Changing a nanobody against an SCP2 domain-containing protein

The target is an SCP2 domain-containing protein from Chloroflexota: MAIFNSADHLYSILHLVFEEVRAVPEQIETFTHSNLVIRIRTLEPEAEILLDGRQPPLEVFYGERPGKANLEITLPANLLHAIWLGEERASNAFFSGKIKTKGNFTKAMQLMDLFRECERVYPQIAAKQNLV

The starting nanobody, numbered sequentially along its chain: QVQLVESGGGLVRTGGSLRLSCAASGSISGSNIFKWYRQAPGLQREWIATILSDGSADYASSVEGRFTGSRENEETVYLYLNNLEPEDTAVYYCEVLLVRENVSYWGQGTQVTVSS

Co-folded model of the target and the binder:
């Protein structure tokens, strides 16, 4: 069952998540000082966000954007949901081939603090928005 | 360029009801989030409701069960205020965040006054 009704729905949920994450900038300093630009694409629905880790504060752009990213990640939207709920380990999904990447995998380690913060805030947001 | 206009405020007695509306000028992106706030004299602005693009809503505990937000379309939302009490007296503000454009617009507010 698709958790997100549309790209617009997914973007509104992601905005809530990143607004919370941005509120505690010290917890994501590894990413915001990484000098990395990361693109995440989802499937079902198809959506795209760009995470700008070149300087604080964290900037997130929603929707298709031209240009290069240091790392591009593609995964089903339901898998992103499961990872942020703690129902799936990101490492398992990556090594099983459920997450597609383009770029240097060692750069993905610098996303870990950011994704850990997403995992911390997402379950309450998902519950309030009836996604669980 | 977007302008938000709140309306529906006024004077009501304790126990009364009002419907506030917030309408954006022209078409806006479907990736939007409407939020309602209020500010009583001498107090900080208080978030009271969020209405997502799919019409789902979340509320502050101070108003949950009494206030209901709804979405008419991409440009217009309502806030139904029921069982009003004098403590609900405030200027009510609407904000729309255009998520993909990363920009917010605010209305100028509508006064709600609840008399004993």
């Amino acid at each position: 069952m698709a958790i997100f009704n549309s790209a617009d729905h997914l973007y509104s949920i992601l905005h809530l998540v990143f607004e919370e994450v941005r509120a505690v900038p010290e917890q994501i300093e590894t990413f915001t000082h990484s000098n990395l630009v990361i693109r995440i694409r989802t499937l079902e629905p198809e959506a795209e966000i760009l995470l700008d880790g070149r300087q604080p504060p964290l900037e997130v752009f929603y929707g298709e954007r031209p240009g290069k990213a240091n790392l591009e990640i593609t995964l089903p939207a339901n898998l992103l949901h499961a990872i942020w709920l703690g129902e799936e380990r990101a490492s398992n999904a990556f090594f099983s081939g459920k997450i597609k990447t383009k770029g240097n995998f060692t750069k993905a380690m610098q996303l870990m603090d950011l994704f850990r913060e997403c995992e911390r805030v997402y379950p309450q947001i998902a519950a309030k928005q009836n996604l669980v | 360029q977007v302008q938000l206009v709140e309306s529906g405020g006024g004077l009501v007695r304790t126990g009364g009801s009002l419907r506030l509306s917030c309408a954006a000028s022209g078409s806006i992106s479907g990736s939007n989030i409407f939020k309602w706030y209020r500010q009583a004299p001498g107090l900080q602005r208080e978030w009271i409701a969020t209405i997502l693009s799919d019409g789902s809503a979340d509320y502050a505990s101070s108003v949950e069960g009494r206030f209901t937000g709804s979405r008419e379309n991409e440009e217009t939302v309502y806030l139904y205020l029921n069982n009003l009490e004098p403590e609900d007296t405030a200027v009510y503000y609407c904000e729309v965040l255009l998520v993909r454009e990363n920009v917010s617009y605010w209305g100028q507010g509508t006064q709600v006054t609840v008399s004993s």

All structures and binding outcomes here are computed predictions, not laboratory measurements.

1. S56R puts a long, positive side chain into the binder's CDR2 loop. The starting design, our first template, has no reliable pose, so Ser56's contacts are unknown. Is S56R likely to harm binding? Prediction: Yes, likely harmful. The variant cannot be placed reliably either, leaving the cause unclear.

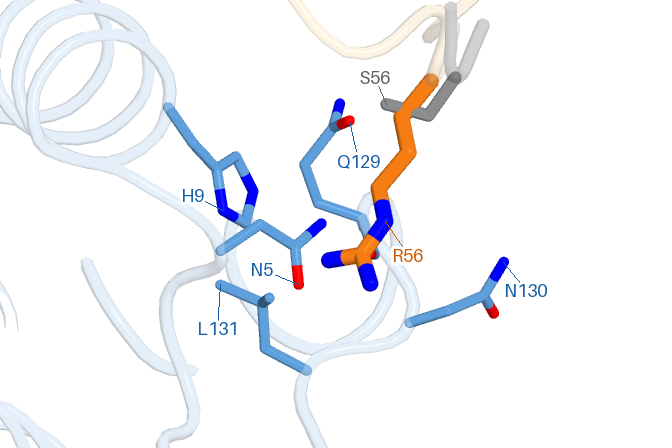
S56R near target Gln129 and Asn130, with the old side chain gray, the new one orange and target residues blue. Only one of the repeated predictions is pictured each time, with dashes for its possible hydrogen bonds; only those that persist from model to model count as bonds in the text.

2. G30V+S53G adds a branched side chain in CDR1 and removes a small one in CDR2, neither at a position with known contacts. Would the binder bind better or worse? Prediction: Worse, apparently. No dependable pose emerges, and neither change can be blamed alone.

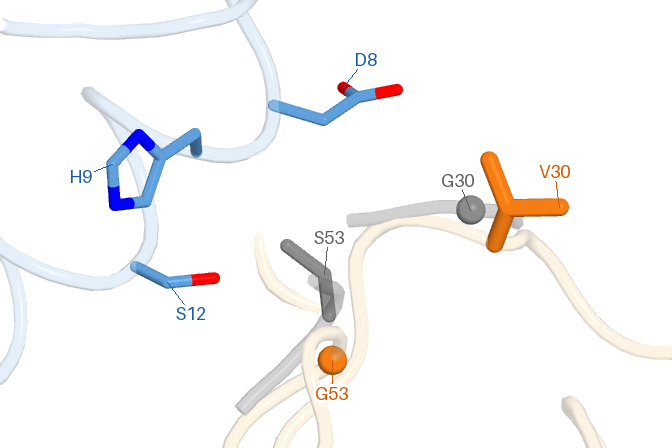
G30V+S53G with target Asp8, His9 and Ser12.

3. V99S makes a hydrophobic CDR3 residue, its partners unknown, small and polar. Does it compromise binding relative to the template? Prediction: Yes, it compromises it. Losing nonpolar surface may matter, but there is no trustworthy pose to check.

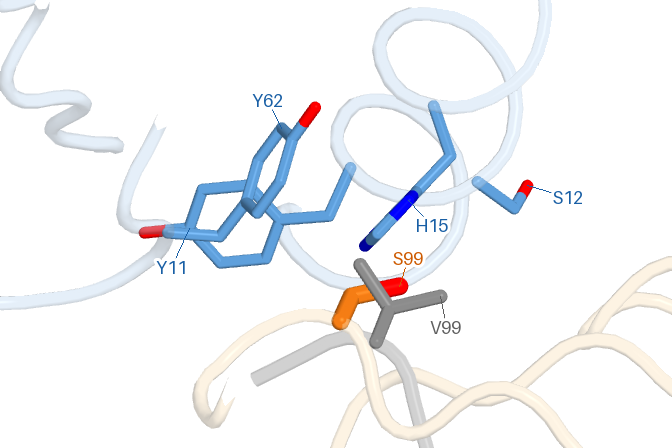
V99S with target Tyr11, His15 and Tyr62.

4. S31P+D54R puts proline in CDR1 and reverses a charge in CDR2, again with no contacts to go on. Does the pair undermine the template? Prediction: Yes, it undermines it. The pose stays uncertain and offers no explanation.

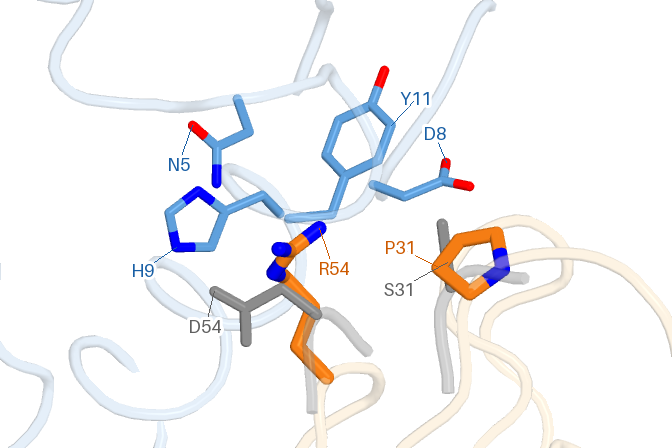
S31P+D54R with target Asn5, Asp8, His9 and Tyr11.

5. S31A removes the hydroxyl from binder Ser31, whose partners are unknown. Does this variant bind more tightly than the template? Prediction: Yes, more tightly. A clear pose appears, with Ala31 resting against target Asp8 and hydrogen-bonding to it through the backbone. A small nonpolar group probably fits well against this helix. S31A is carried forward.

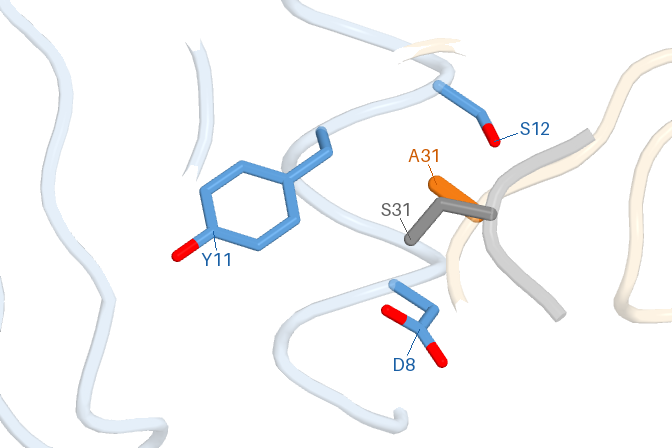
S31A with target Asp8, Tyr11 and Ser12.

6. I33L reshapes a CDR1 side chain that lies against target Ser12 and His15. Is binding better afterward, or not? Prediction: Not better; about unchanged. Leu33 keeps the His15 contact but loses Ser12, so similar hydrophobic bulk seems sufficient. The template retains Ile33.

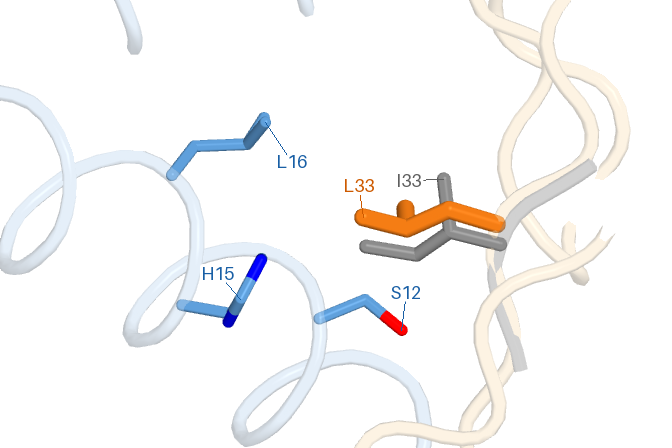
I33L with target Ser12, His15 and Leu16.

7. A31G removes the methyl group from binder Ala31, which contacts target Asp8. Is it likely to harm binding? Prediction: No, likely neutral. Gly31 only grazes Asp8 and Ser12, while binder Lys35 gains a salt bridge to target Glu19 that may compensate. Ala31 stays.

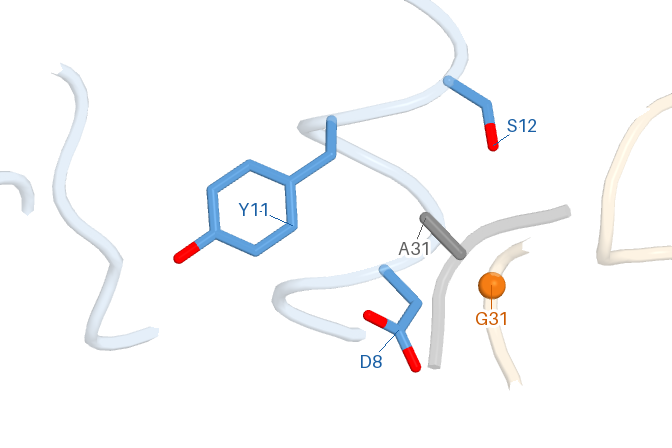
A31G with target Asp8, Tyr11 and Ser12.

8. G30S adds a side chain where binder Gly30 brushes target Asp8. Would binding be better or worse? Prediction: Far worse, apparently. The binder loses its defined pose. Glycine may permit a loop shape that other residues resist, which would also fit the earlier variant containing G30V.

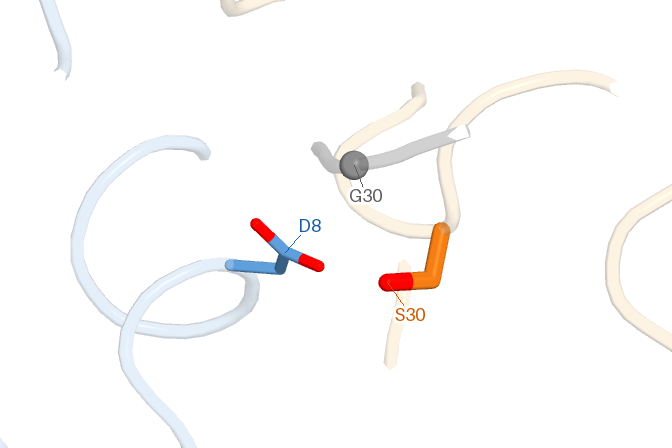
G30S laid onto the template's pose, with target Asp8.

9. D58Y puts an aromatic ring in place of CDR2's Asp58, which forms a salt bridge with target Lys128. Does it compromise binding? Prediction: Yes, severely. No reliable pose remains. The ring may be too bulky here, though this variant alone cannot separate size from charge.

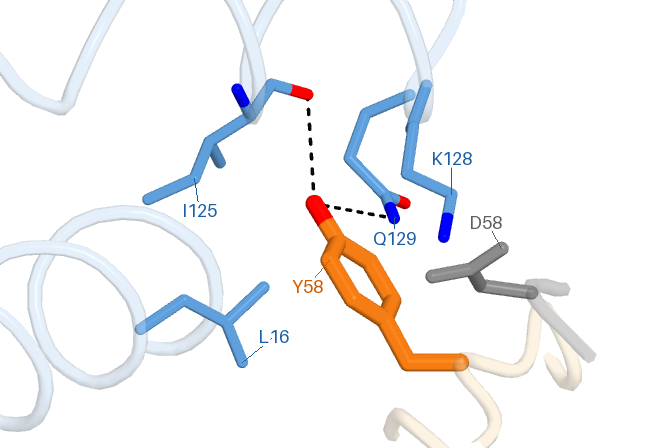
D58Y with target Leu16, Ile125, Lys128 and Gln129.

10. A31K brings a long, positive side chain to where binder Ala31 meets target Asp8. Does it undermine what the template does well? Prediction: Yes, badly. The pose becomes uncertain despite the opposite charges. With alanine and glycine both tolerated, the likely problem is lack of room.

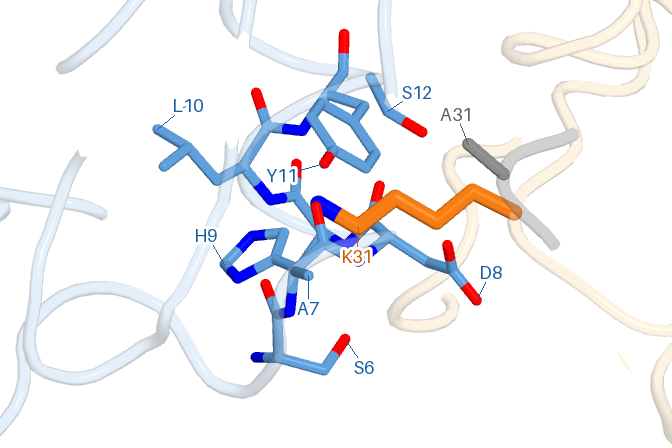
A31K laid onto the template's pose, with target Asp8, Tyr11 and Ser12.

11. L52Q+S56R alters two CDR2 residues: Leu52 nestles against target Ser12, Leu16 and Gln129, and Ser56 hydrogen-bonds to Gln129. Does this variant bind more tightly? Prediction: No, far less tightly. It has no dependable pose. Losing a hydrophobic contact and a hydrogen bond could explain this. S56R was also unfavorable alone in the starting design, so L52Q's share is unknown.

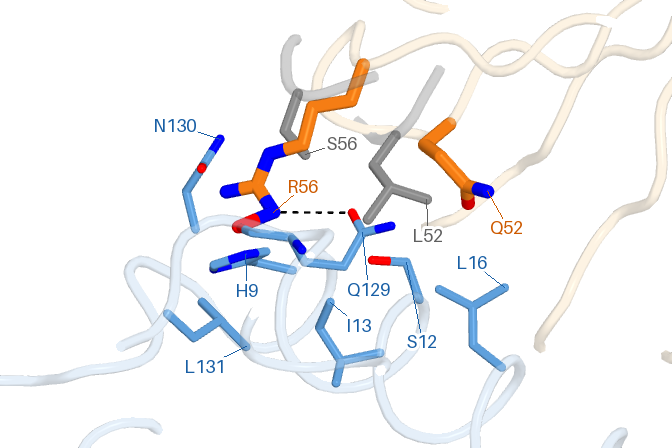
L52Q+S56R with target Ser12, Ile13, Leu16 and Gln129.

12. D54P replaces CDR2's Asp54, which touches and hydrogen-bonds to target His9. Is binding better, or not? Prediction: Better, yes, by a large margin. Pro54 makes no consistent target contact, but binder Ile33 now reaches target Leu16. Proline restricts the backbone and may hold the loop in a favorable shape, since direct contacts at this position do not explain the gain. D54P joins the template.

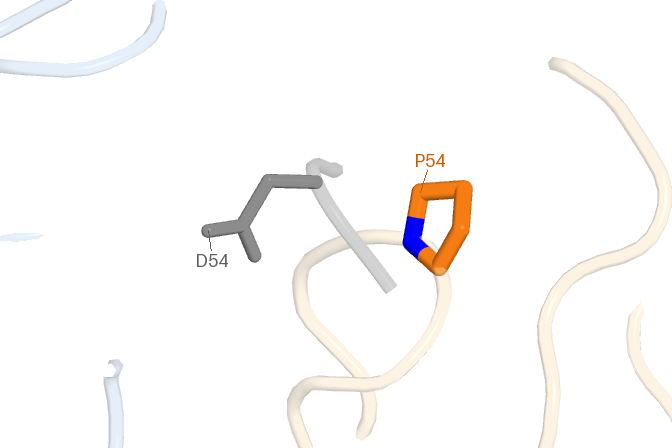
D54P, with the old binder laid onto the new pose and no target residue close enough to draw.

13. V99I adds one carbon to binder Val99, which sits against target Tyr11, His15 and Tyr62. Is it likely to harm binding? Prediction: Yes, likely harmful. Ile99 keeps those partners and adds Ser12, but binder Ile33 loses target Ser12 and binder Leu52 loses target Ile13. The extra bulk may disturb neighboring packing. Serine also fared worse, on the starting template, suggesting that valine offers a useful size. Val99 stays.

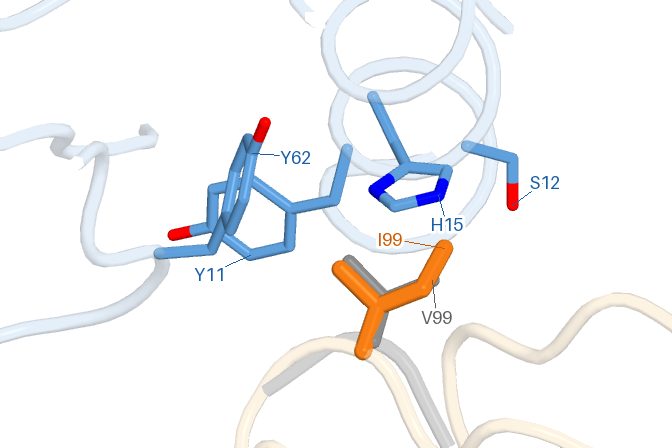
V99I with target Tyr11, Ser12, His15 and Tyr62.

14. A57Y enlarges a CDR2 residue that only skims target Lys128. Would the binder bind better or worse? Prediction: Worse, apparently. Tyr57 engages Lys128 just as lightly, and binder Ser56 loses its hydrogen bond to target Gln129. The ring may shift its neighbor while adding little itself.

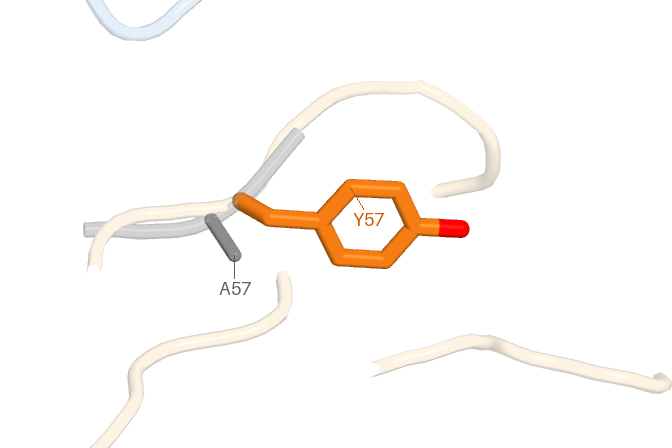
A57Y, with no target residue close enough to draw.

15. T50Y+G55P changes two lightly engaged CDR2 residues: Thr50 brushes target Leu16, and Gly55 brushes target Asn130. Does the pair compromise binding? Prediction: No, it's an improvement. Tyr50 packs against Leu16, Pro55 has no lasting target contact, and binder Glu64 gains a salt bridge to target Lys128. The ring may cover Leu16 better and proline may stiffen the turn, but their contributions cannot be separated. Both are carried forward.

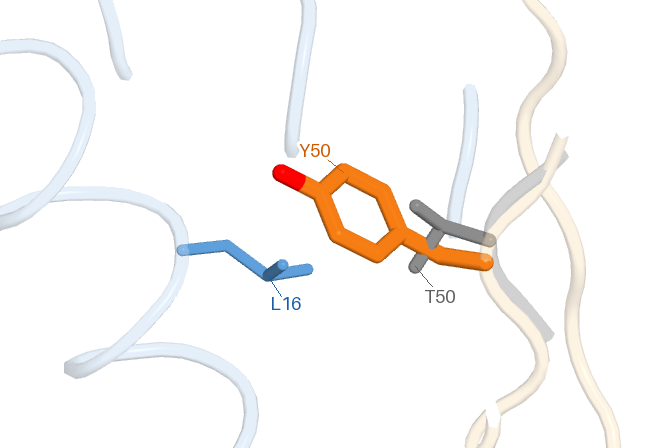
T50Y with target Leu16.

16. D58T puts a small, neutral, polar residue where binder Asp58 forms its salt bridge with target Lys128. Does it undermine what the template does well? Prediction: No, it builds on it. Thr58 still lies against Lys128 and hydrogen-bonds to target Gln129. Binder Pro54 gains contact with target Asn5, while binder Glu64 loses its salt bridge. Negative charge at position 58 thus looks dispensable, pointing to bulk as tyrosine's earlier problem. D58T is kept.

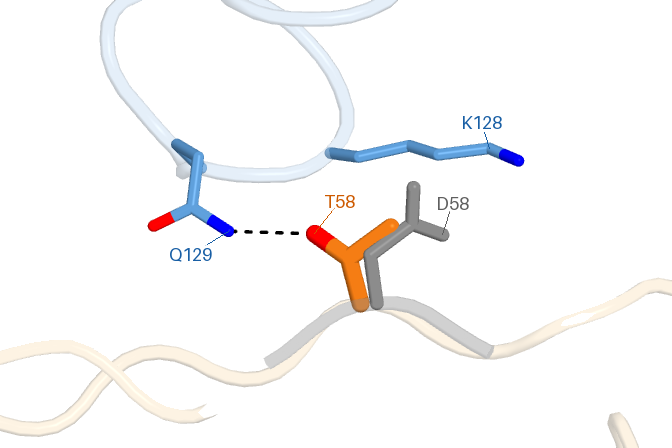
D58T with target Lys128 and Gln129.

The best design, S31A+T50Y+D54P+G55P+D58T, has a confidently modelled interface and is predicted to bind far better than the start: QVQLVESGGGLVRTGGSLRLSCAASGSISGANIFKWYRQAPGLQREWIAYILSPPSATYASSVEGRFTGSRENEETVYLYLNNLEPEDTAVYYCEVLLVRENVSYWGQGTQVTVSS

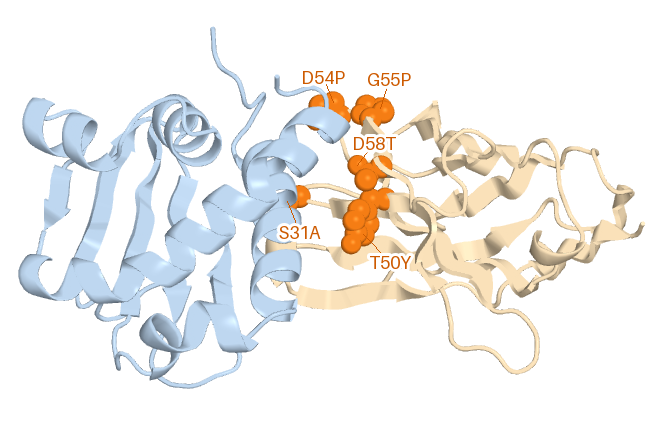
The whole final complex, with the target pale blue, the binder pale orange and side chains that differ from the start as orange spheres.

The predictions favor a binder that covers the target helix from Asp8 to Leu16 with closely fitting, mostly hydrophobic residues. In CDR1, that means a tiny residue at 31 beside target Asp8, and isoleucine or leucine at 33 against His15. In CDR2, Tyr50 and Leu52 share target Leu16, with Leu52 also reaching Ser12, Ile13 and Gln129. In CDR3, Leu97 and Val99 meet target His15, while Val99 and Arg100 lie against target Tyr11 and Tyr62. Binder Leu97 and Arg100 were never varied.

Beside target Lys128 and Gln129, the predictions favor small hydroxyl-bearing residues, binder Ser56 and Thr58, and appear not to require a salt bridge. They also favor proline at binder position 54, which ends up against target Asn5 and His9; Tyr50 and Pro55 are supported only as a pair. On the binder, they argue against replacing Gly30, placing large side chains at 31, 56, 57 or 58, and making Val99 either polar or larger.